# Designing a minibinder for adenine phosphoribosyltransferase

The target is adenine phosphoribosyltransferase from Protostomia: MDKTDKLRILKNAIRSYPDFPEPGIIFRDIFGAFHDIVALKALRDLIVGHSLLLEIDLVVGLDSRGFLLGPMICMELNKPFLPIRKEGKLPGKVTQQKYSLEYGEAIFELQTEFINKGTRVLVVDDLLATGGSMAAAIQLLQSVDANVVECLVIMELTLLKGRDKLSVPVHSFIQYDD

The starting binder, 64 residues long: QFFLFFSVSTDEEWNAAMAALEIRRRIAAAGDDASDELEEELEEALERVRELVERRKQEFAALQ

Modelled complex:
């Protein structure tokens, strides 16, 4: 099964739900791929195959769906995982970064004791929309002198231009331009 | 303008990465029975991946 077949299988398994969670939104649900073992294996191969082309030391996943993707890469590449979480959810010494939402603000946290200067980081999440959460994640990692090599997302909402806010390359497998 | 590109892996790179991944999976499945030959095969496959990625980086640098 080649890369094009894996992408087709993955895209067909992702479910889209109009008017969720609010009218006018089309929700793109990565869990459609998790309910289908053929699609889940395609997803795994796509993210691991891409990540193998990068020289990374650490995979960082964003709260919460990045936690489902990061360990798939970690187990295949024999690399450790570290989460970035919403405020108040991590123990130990943390650093924080505030970021703007369409309606309000949120705070991300990162445990600092597990990252050395120059650590090459791959940041993963399921979706890139406005780019606010990913930008905050990059800023957190850069604040501890990590080297963010790339942001890897499964789905990108291209009309929102989130990648334009990011100082780091972005790779997306599926682009939605509506 | 042909801008695509060198932010995106080639088919050759992808195929090399998948070949290396398949060898790694065979080593994992073999566990303690994995041969030295199989480990050498993995290292050769990974070296091919690195060579292809480096070639792409050099081609991109030449466009600057």
């Amino acid at each position: 099964m080649d890369k094009t077949d894996k992408l087709r299988i993955l895209k067909n398994a992702i479910r889209s739900y109009p008017d969720f969670p609010e009218p006018g939104i089309i929700f793109r649900d990565i869990f459609g791929a998790f309910h289908d073992i053929v699609a889940l294996k395609a997803l795994r191969d796509l993210i691991v195959g891409h990540s193998l082309l990068l020289e990374i030391d650490l995979v960082v996943g964003l709260d919460s769906r990045g936690f489902l993707l990061g360990p798939m890469i970690c187990m295949e590449l024999n690399k450790p995982f570290l989460p970035i979480r919403k405020e108040g959810k991590l123990p130990g010494k943390v650093t924080q970064q505030k970021y703007s939402l369409e309606y309000g603000e949120a705070i991300f946290e990162l445990q600092t004791e597990f990252i050395n200067k120059g650590t090459r980081v791959l940041v993963v999440d399921d979706l890139l929309a406005t780019g606010g959460s990913m930008a905050a994640a990059i800023q957190l990692l850069q604040s501890v002198d990590a080297n963010v090599v790339e942001c890897l997302v499964i789905m990108e909402l291209t009309l929102l231009k989130g990648r334009d806010k990011l100082s780091v390359p972005v790779h997306s497998f599926i682009q939605y331009d509506d | 303008q042909f801008f695509l590109f060198f932010s995106v892996s080639t088919d050759e790179e992808w195929n090399a990465a998948m070949a290396a991944l398949e060898i790694r999976r065979r080593i994992a499945a073999a566990g303690d029975d994995a041969s030295d030959e199989l480990e050498e095969e993995l290292e050769e496959a990974l070296e091919r991946v690195r060579e292809l990625v480096e070639r792409r980086k050099q081609e991109f640098a030449a466009l600057q």

All structures and binding effects described here are computed predictions, not measurements.

## V53E

May I ask whether V53E loosens the binder's hold on the target? Yes, the predicted hold is reduced. Position 53 lies in the binder's second helix. Neither the valine nor the glutamate version settles into a reliable pose, so contacts cannot explain the drop. The starting sequence remains the working design.

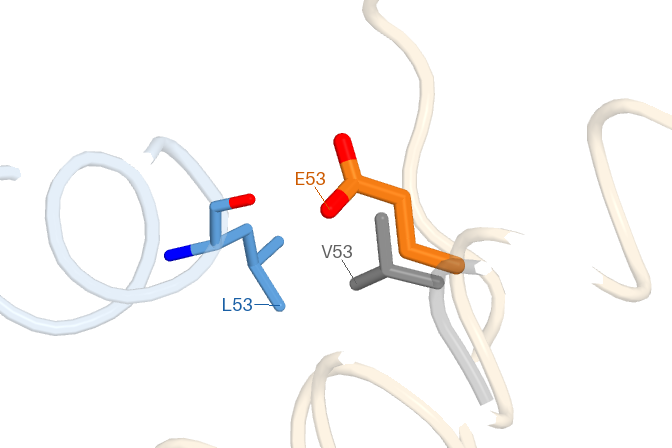
V53E beside target L53, with the old side chain in gray, the new one in orange and the target in blue. Here and below, any dashes link polar atoms that lie close in one sampled model; only those that persist from model to model count as bonds in the text.

## Q1N

Briefly, what does Q1N do to binding? It has no predicted effect. The change shortens an amide side chain at the binder's N-terminus, where the asparagine finds no lasting contact with the target. It is not kept.

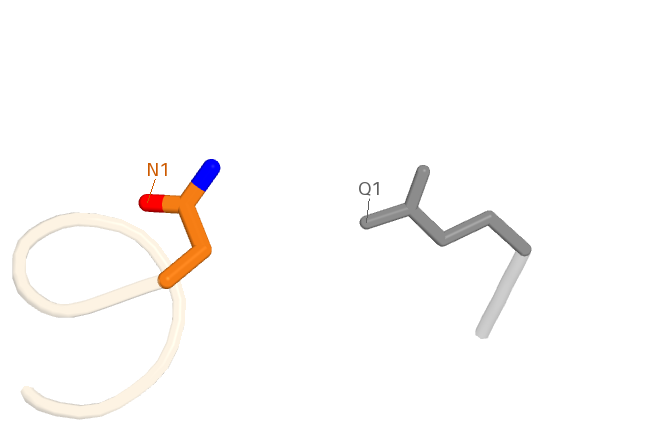
Q1N, with the old binder overlaid on the new pose and no target residue near enough to draw.

## L21I

Is L21I expected to raise or lower affinity? It is expected to raise it greatly. With leucine at this first-helix position, the binder has no dependable pose. With isoleucine it has one, and I21 rests against target V48 and L52. Both side chains are hydrophobic and equal in size, so the branch nearer the backbone may fit this nonpolar patch better. L21I enters the working design.

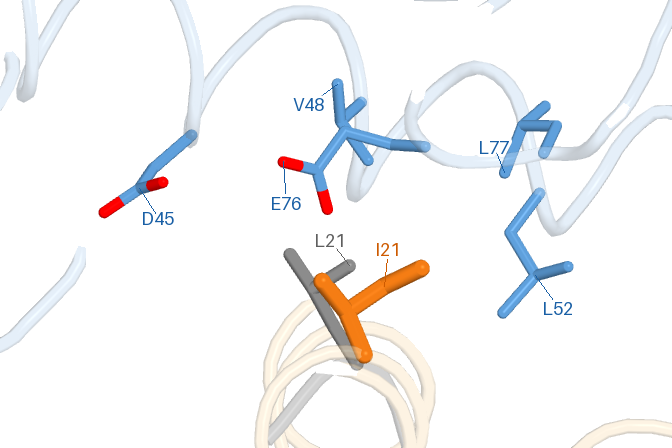
L21I among target D45, V48, L52, E76 and L77.

## A20I

If the binder carried A20I, would it bind more strongly? No, predicted binding weakens sharply. A20, in the first helix, only grazes target L52, and with isoleucine there the model can no longer place the binder confidently. The larger side chain probably lacks room, so alanine stays.

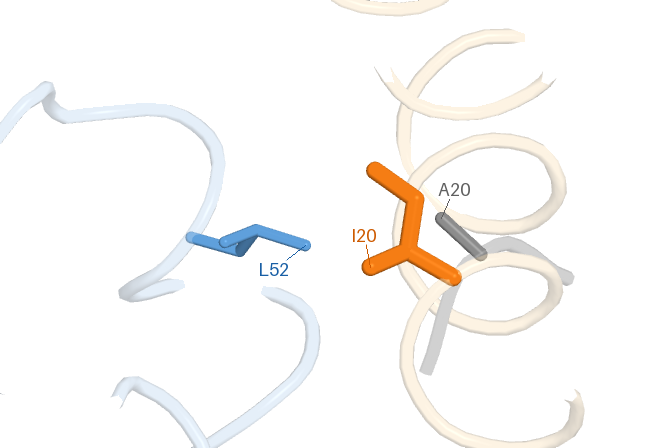
A20I next to target L52.

## Q1N, in the I21 design

Does Q1N compromise binding in this background? No, predicted binding is intact and about the same. Neither glutamine nor asparagine engages the target steadily from the end of the chain. The working design keeps Q1.

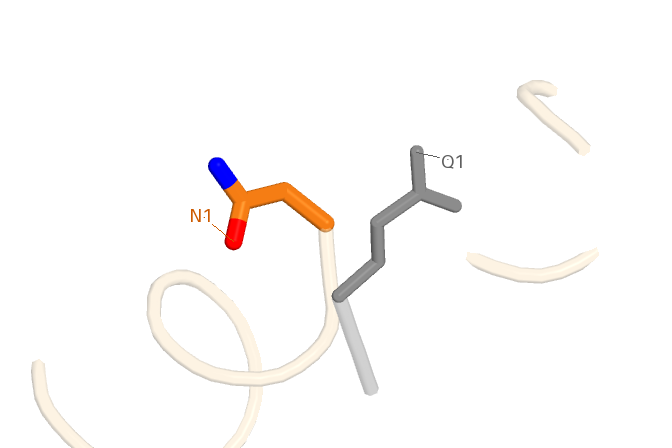
Q1N, with no target residue close enough to show.

## W14Y

Does W14Y reduce the binder's grip? No, the modelled grip is essentially unaffected. In the first helix, W14 lies against target K3, K6, D45, L46 and G49 and hydrogen-bonds to the backbone of target L46. Tyrosine still packs against target K3, L46 and G49, and forms hydrogen bonds with K6 and the D45 backbone. Either aromatic side chain seems to serve, offering a broad face and a hydrogen-bond donor. W14 is retained.

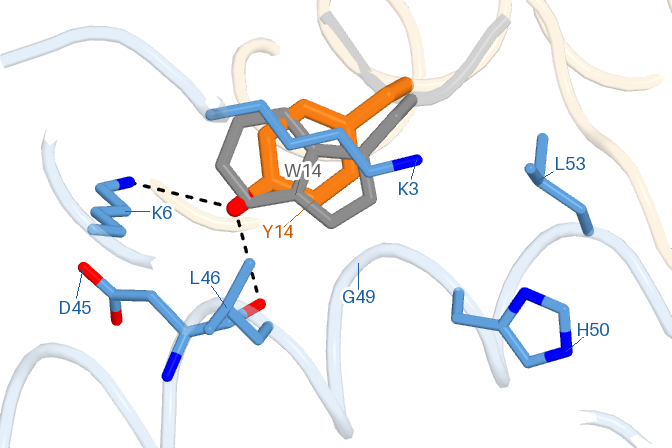
W14Y amid target K3, K6, D45, L46, G49, H50 and L53.

## S7P

What about S7P and binding? The prediction improves. Serine, in the loop before the first helix, touches target P169 and makes a backbone hydrogen bond to target H171. Proline has no steady contact, and binder W14 also loses its packing against target D45. The contacts do not account for the gain, though proline may usefully stiffen the loop. S7P is carried forward.

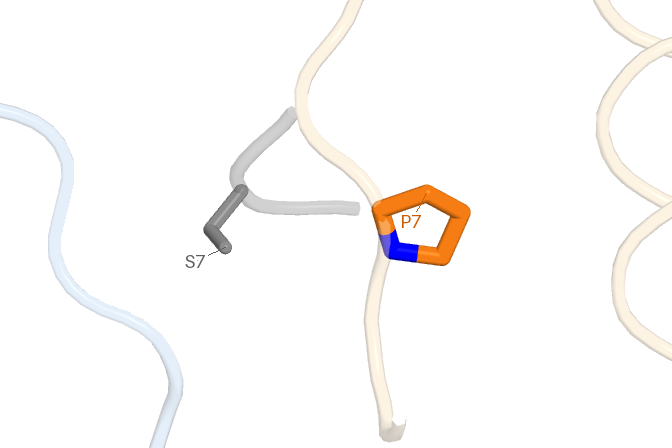
S7P, with the old binder superimposed on the new pose and no target residue within drawing range.

## V8E

Should V8E enhance or reduce affinity? It is expected to enhance it. Valine at this loop position has no persistent contact, whereas glutamate hydrogen-bonds to target H171. It also comes near the like-charged target E150, but the new bond may outweigh that repulsion. V8E joins L21I and S7P in the working design.

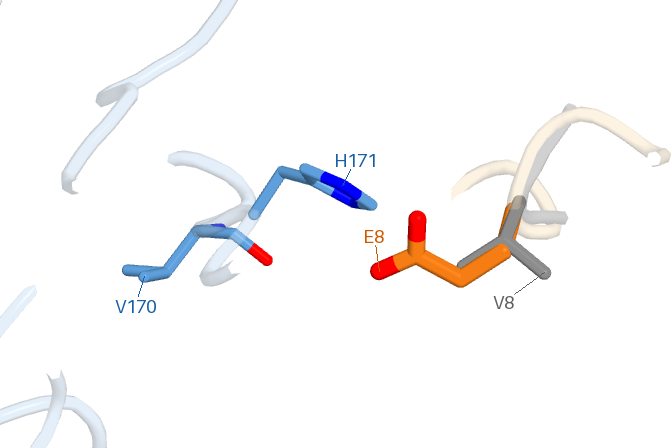
V8E near target V170 and H171.

## E54Q

Would binding get stronger with E54Q? No, it is predicted to stay about the same. The change removes a charge from the second helix, at a position where neither residue holds a contact with the target. Binder L46 loses its contact with target L52, at no evident cost. E54 remains.

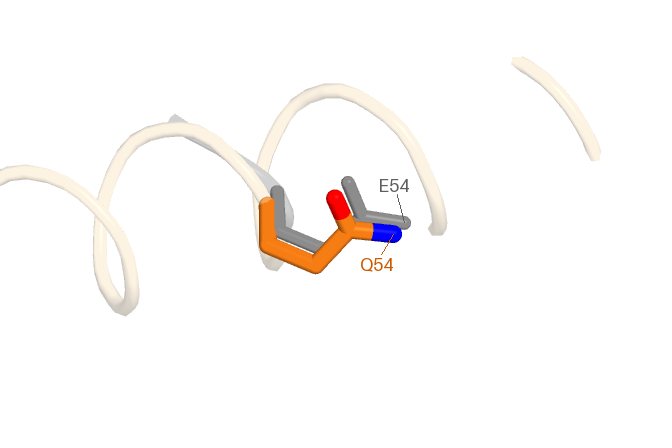
E54Q, with no target residue near enough to appear.

## M18K

Tell me, does M18K compromise binding? Yes, severely, according to the prediction. M18, in the first helix, packs against target D45. Lysine might seem a natural partner for an aspartate, yet no reliable pose emerges. Perhaps the site needs methionine's uncharged bulk, or the added charge sits badly near the lysines of the target's N-terminal helix. The change is dropped.

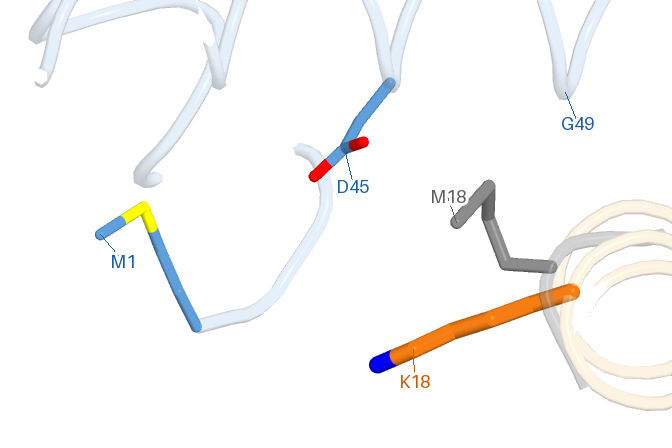
M18K alongside target M1, D45 and G49.

## R24K

Might R24K weaken the hold on the target? No, the computed hold hardly moves. From the first helix, R24 hydrogen-bonds to the backbone of target E76, while lysine only brushes target E76 and N78. That bond therefore looks dispensable, at least when the positive charge is preserved. The working design keeps R24.

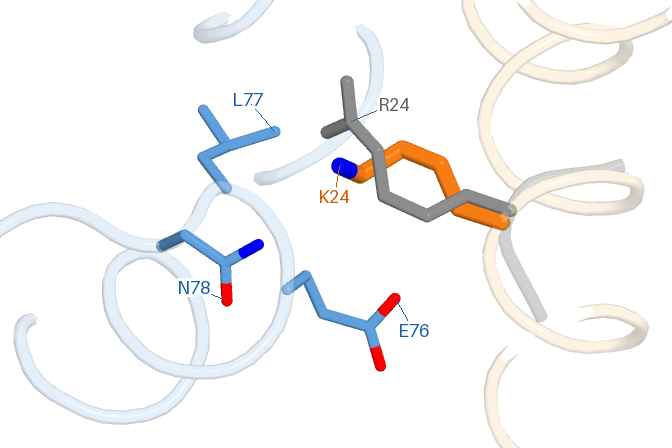
R24K beside target E76, L77 and N78.

## E13W

In short, how does E13W affect binding? It badly impairs predicted binding. Glutamate and tryptophan both contact target L53 from the first helix, but the surroundings change. Binder D11 gains a contact with target K3, and binder V49 with target L52. Meanwhile, binder F5 leaves target V168 and P169, and binder E8 moves away from target E150. The bulky ring may disturb the way the binder's loop meets the target. E13 stays.

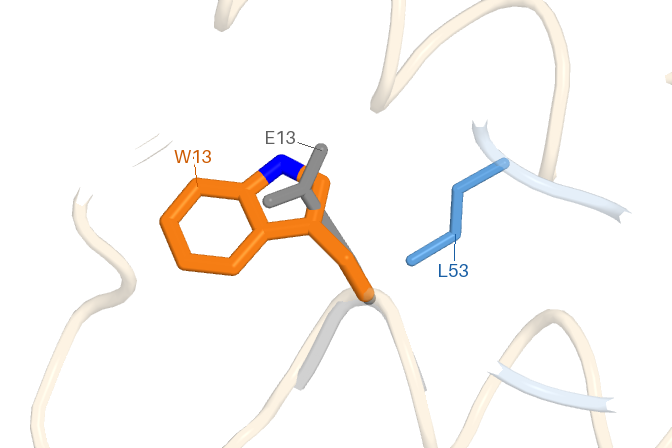
E13W against target L53.

## I21V

Is I21V expected to help or hurt affinity? It is expected to do neither. Valine, one carbon smaller, keeps the contact with target V48 but not L52, and binder L46 also loses touch with target L52. Valine and isoleucine both branch at the β-carbon and leucine does not, which suggests that shape matters more here than reach. I21 is retained.

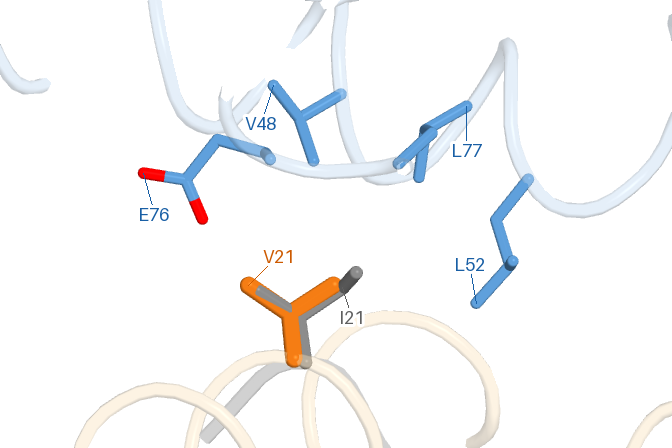
I21V among target V48, L52, E76 and L77.

## E13F

Would the binder bind more tightly if it carried E13F? No, modelled binding becomes much weaker. Phenylalanine keeps glutamate's contact with target L53. As with tryptophan, however, binder F5 loses target V168 and P169, and binder E8 is no longer near target E150. Either aromatic bulk or the loss of the negative charge could be responsible. The change is not adopted.

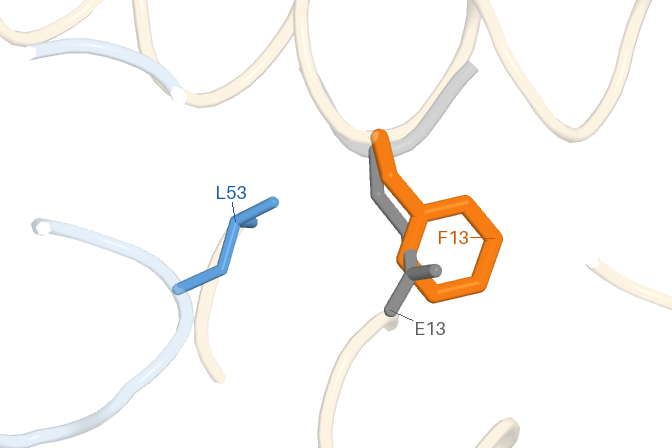
E13F against target L53.

## A17V

Does A17V compromise binding? Yes, the predicted loss is large. A17, in the first helix, nestles against target G49, L52 and L53. Valine touches the same residues, but the pose shifts. Binder E8 leaves the vicinity of target E150 and forms a salt bridge with target K3, binder S9 hydrogen-bonds to that lysine, and binder V49 meets target L52. Binder F5 loses target V168 and P169. The extra methyl groups probably push the helix out of a close fit, so A17 stays.

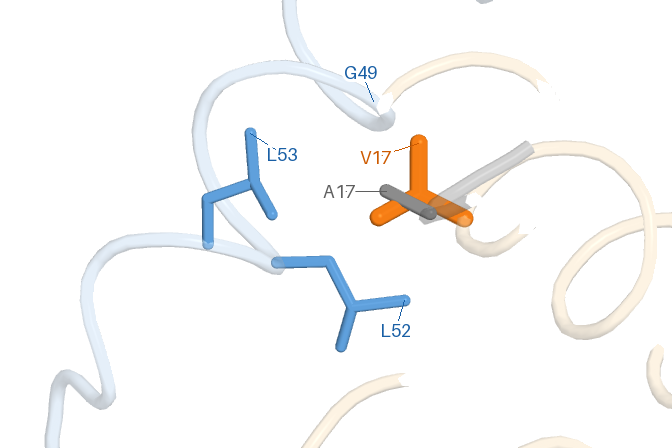
A17V facing target G49, L52 and L53.

## The resulting design

The best design combines S7P, V8E and L21I. It has a confidently modelled interface and is predicted to bind far better than the start.

Its sequence: QFFLFFPESTDEEWNAAMAAIEIRRRIAAAGDDASDELEEELEEALERVRELVERRKQEFAALQ

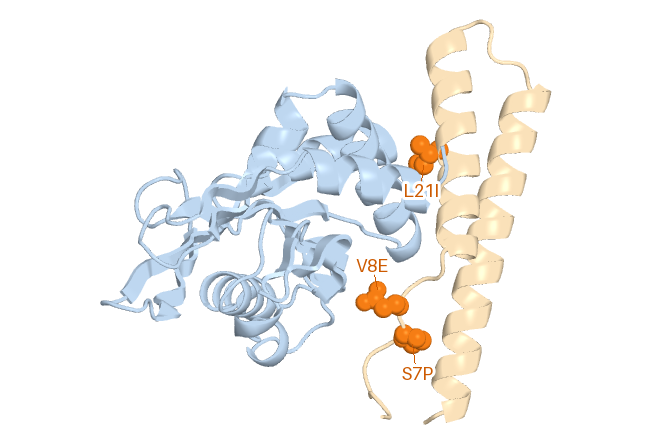
The whole final complex, with the target in pale blue, the binder in pale orange and the side chains that differ from the start as orange spheres.

## What does this target want from a binder?

The predictions favor a helix laid closely along target D45 to L53. On the binder, that means a β-branched hydrophobic residue at 21, tryptophan or tyrosine at 14, methionine rather than lysine at 18, and small alanines at 17 and 20. In the loop, they favor proline at 7 and a glutamate at 8 that reaches target H171. Binder F5 on target V168 and P169 may also matter, since several large predicted losses accompany its departure.

The modelled interface includes salt bridges from binder D11 to target K3, binder R25 to target D45 and E76, and binder K57 to target E55, though no step tests them directly. Conservative changes at binder positions 1, 24 and 54 make little difference. The predictions argue against added bulk at 17 or 20, aromatic rings at 13 and lysine at 18. They also disfavor glutamate at 53, although that result comes from a binder with no settled pose.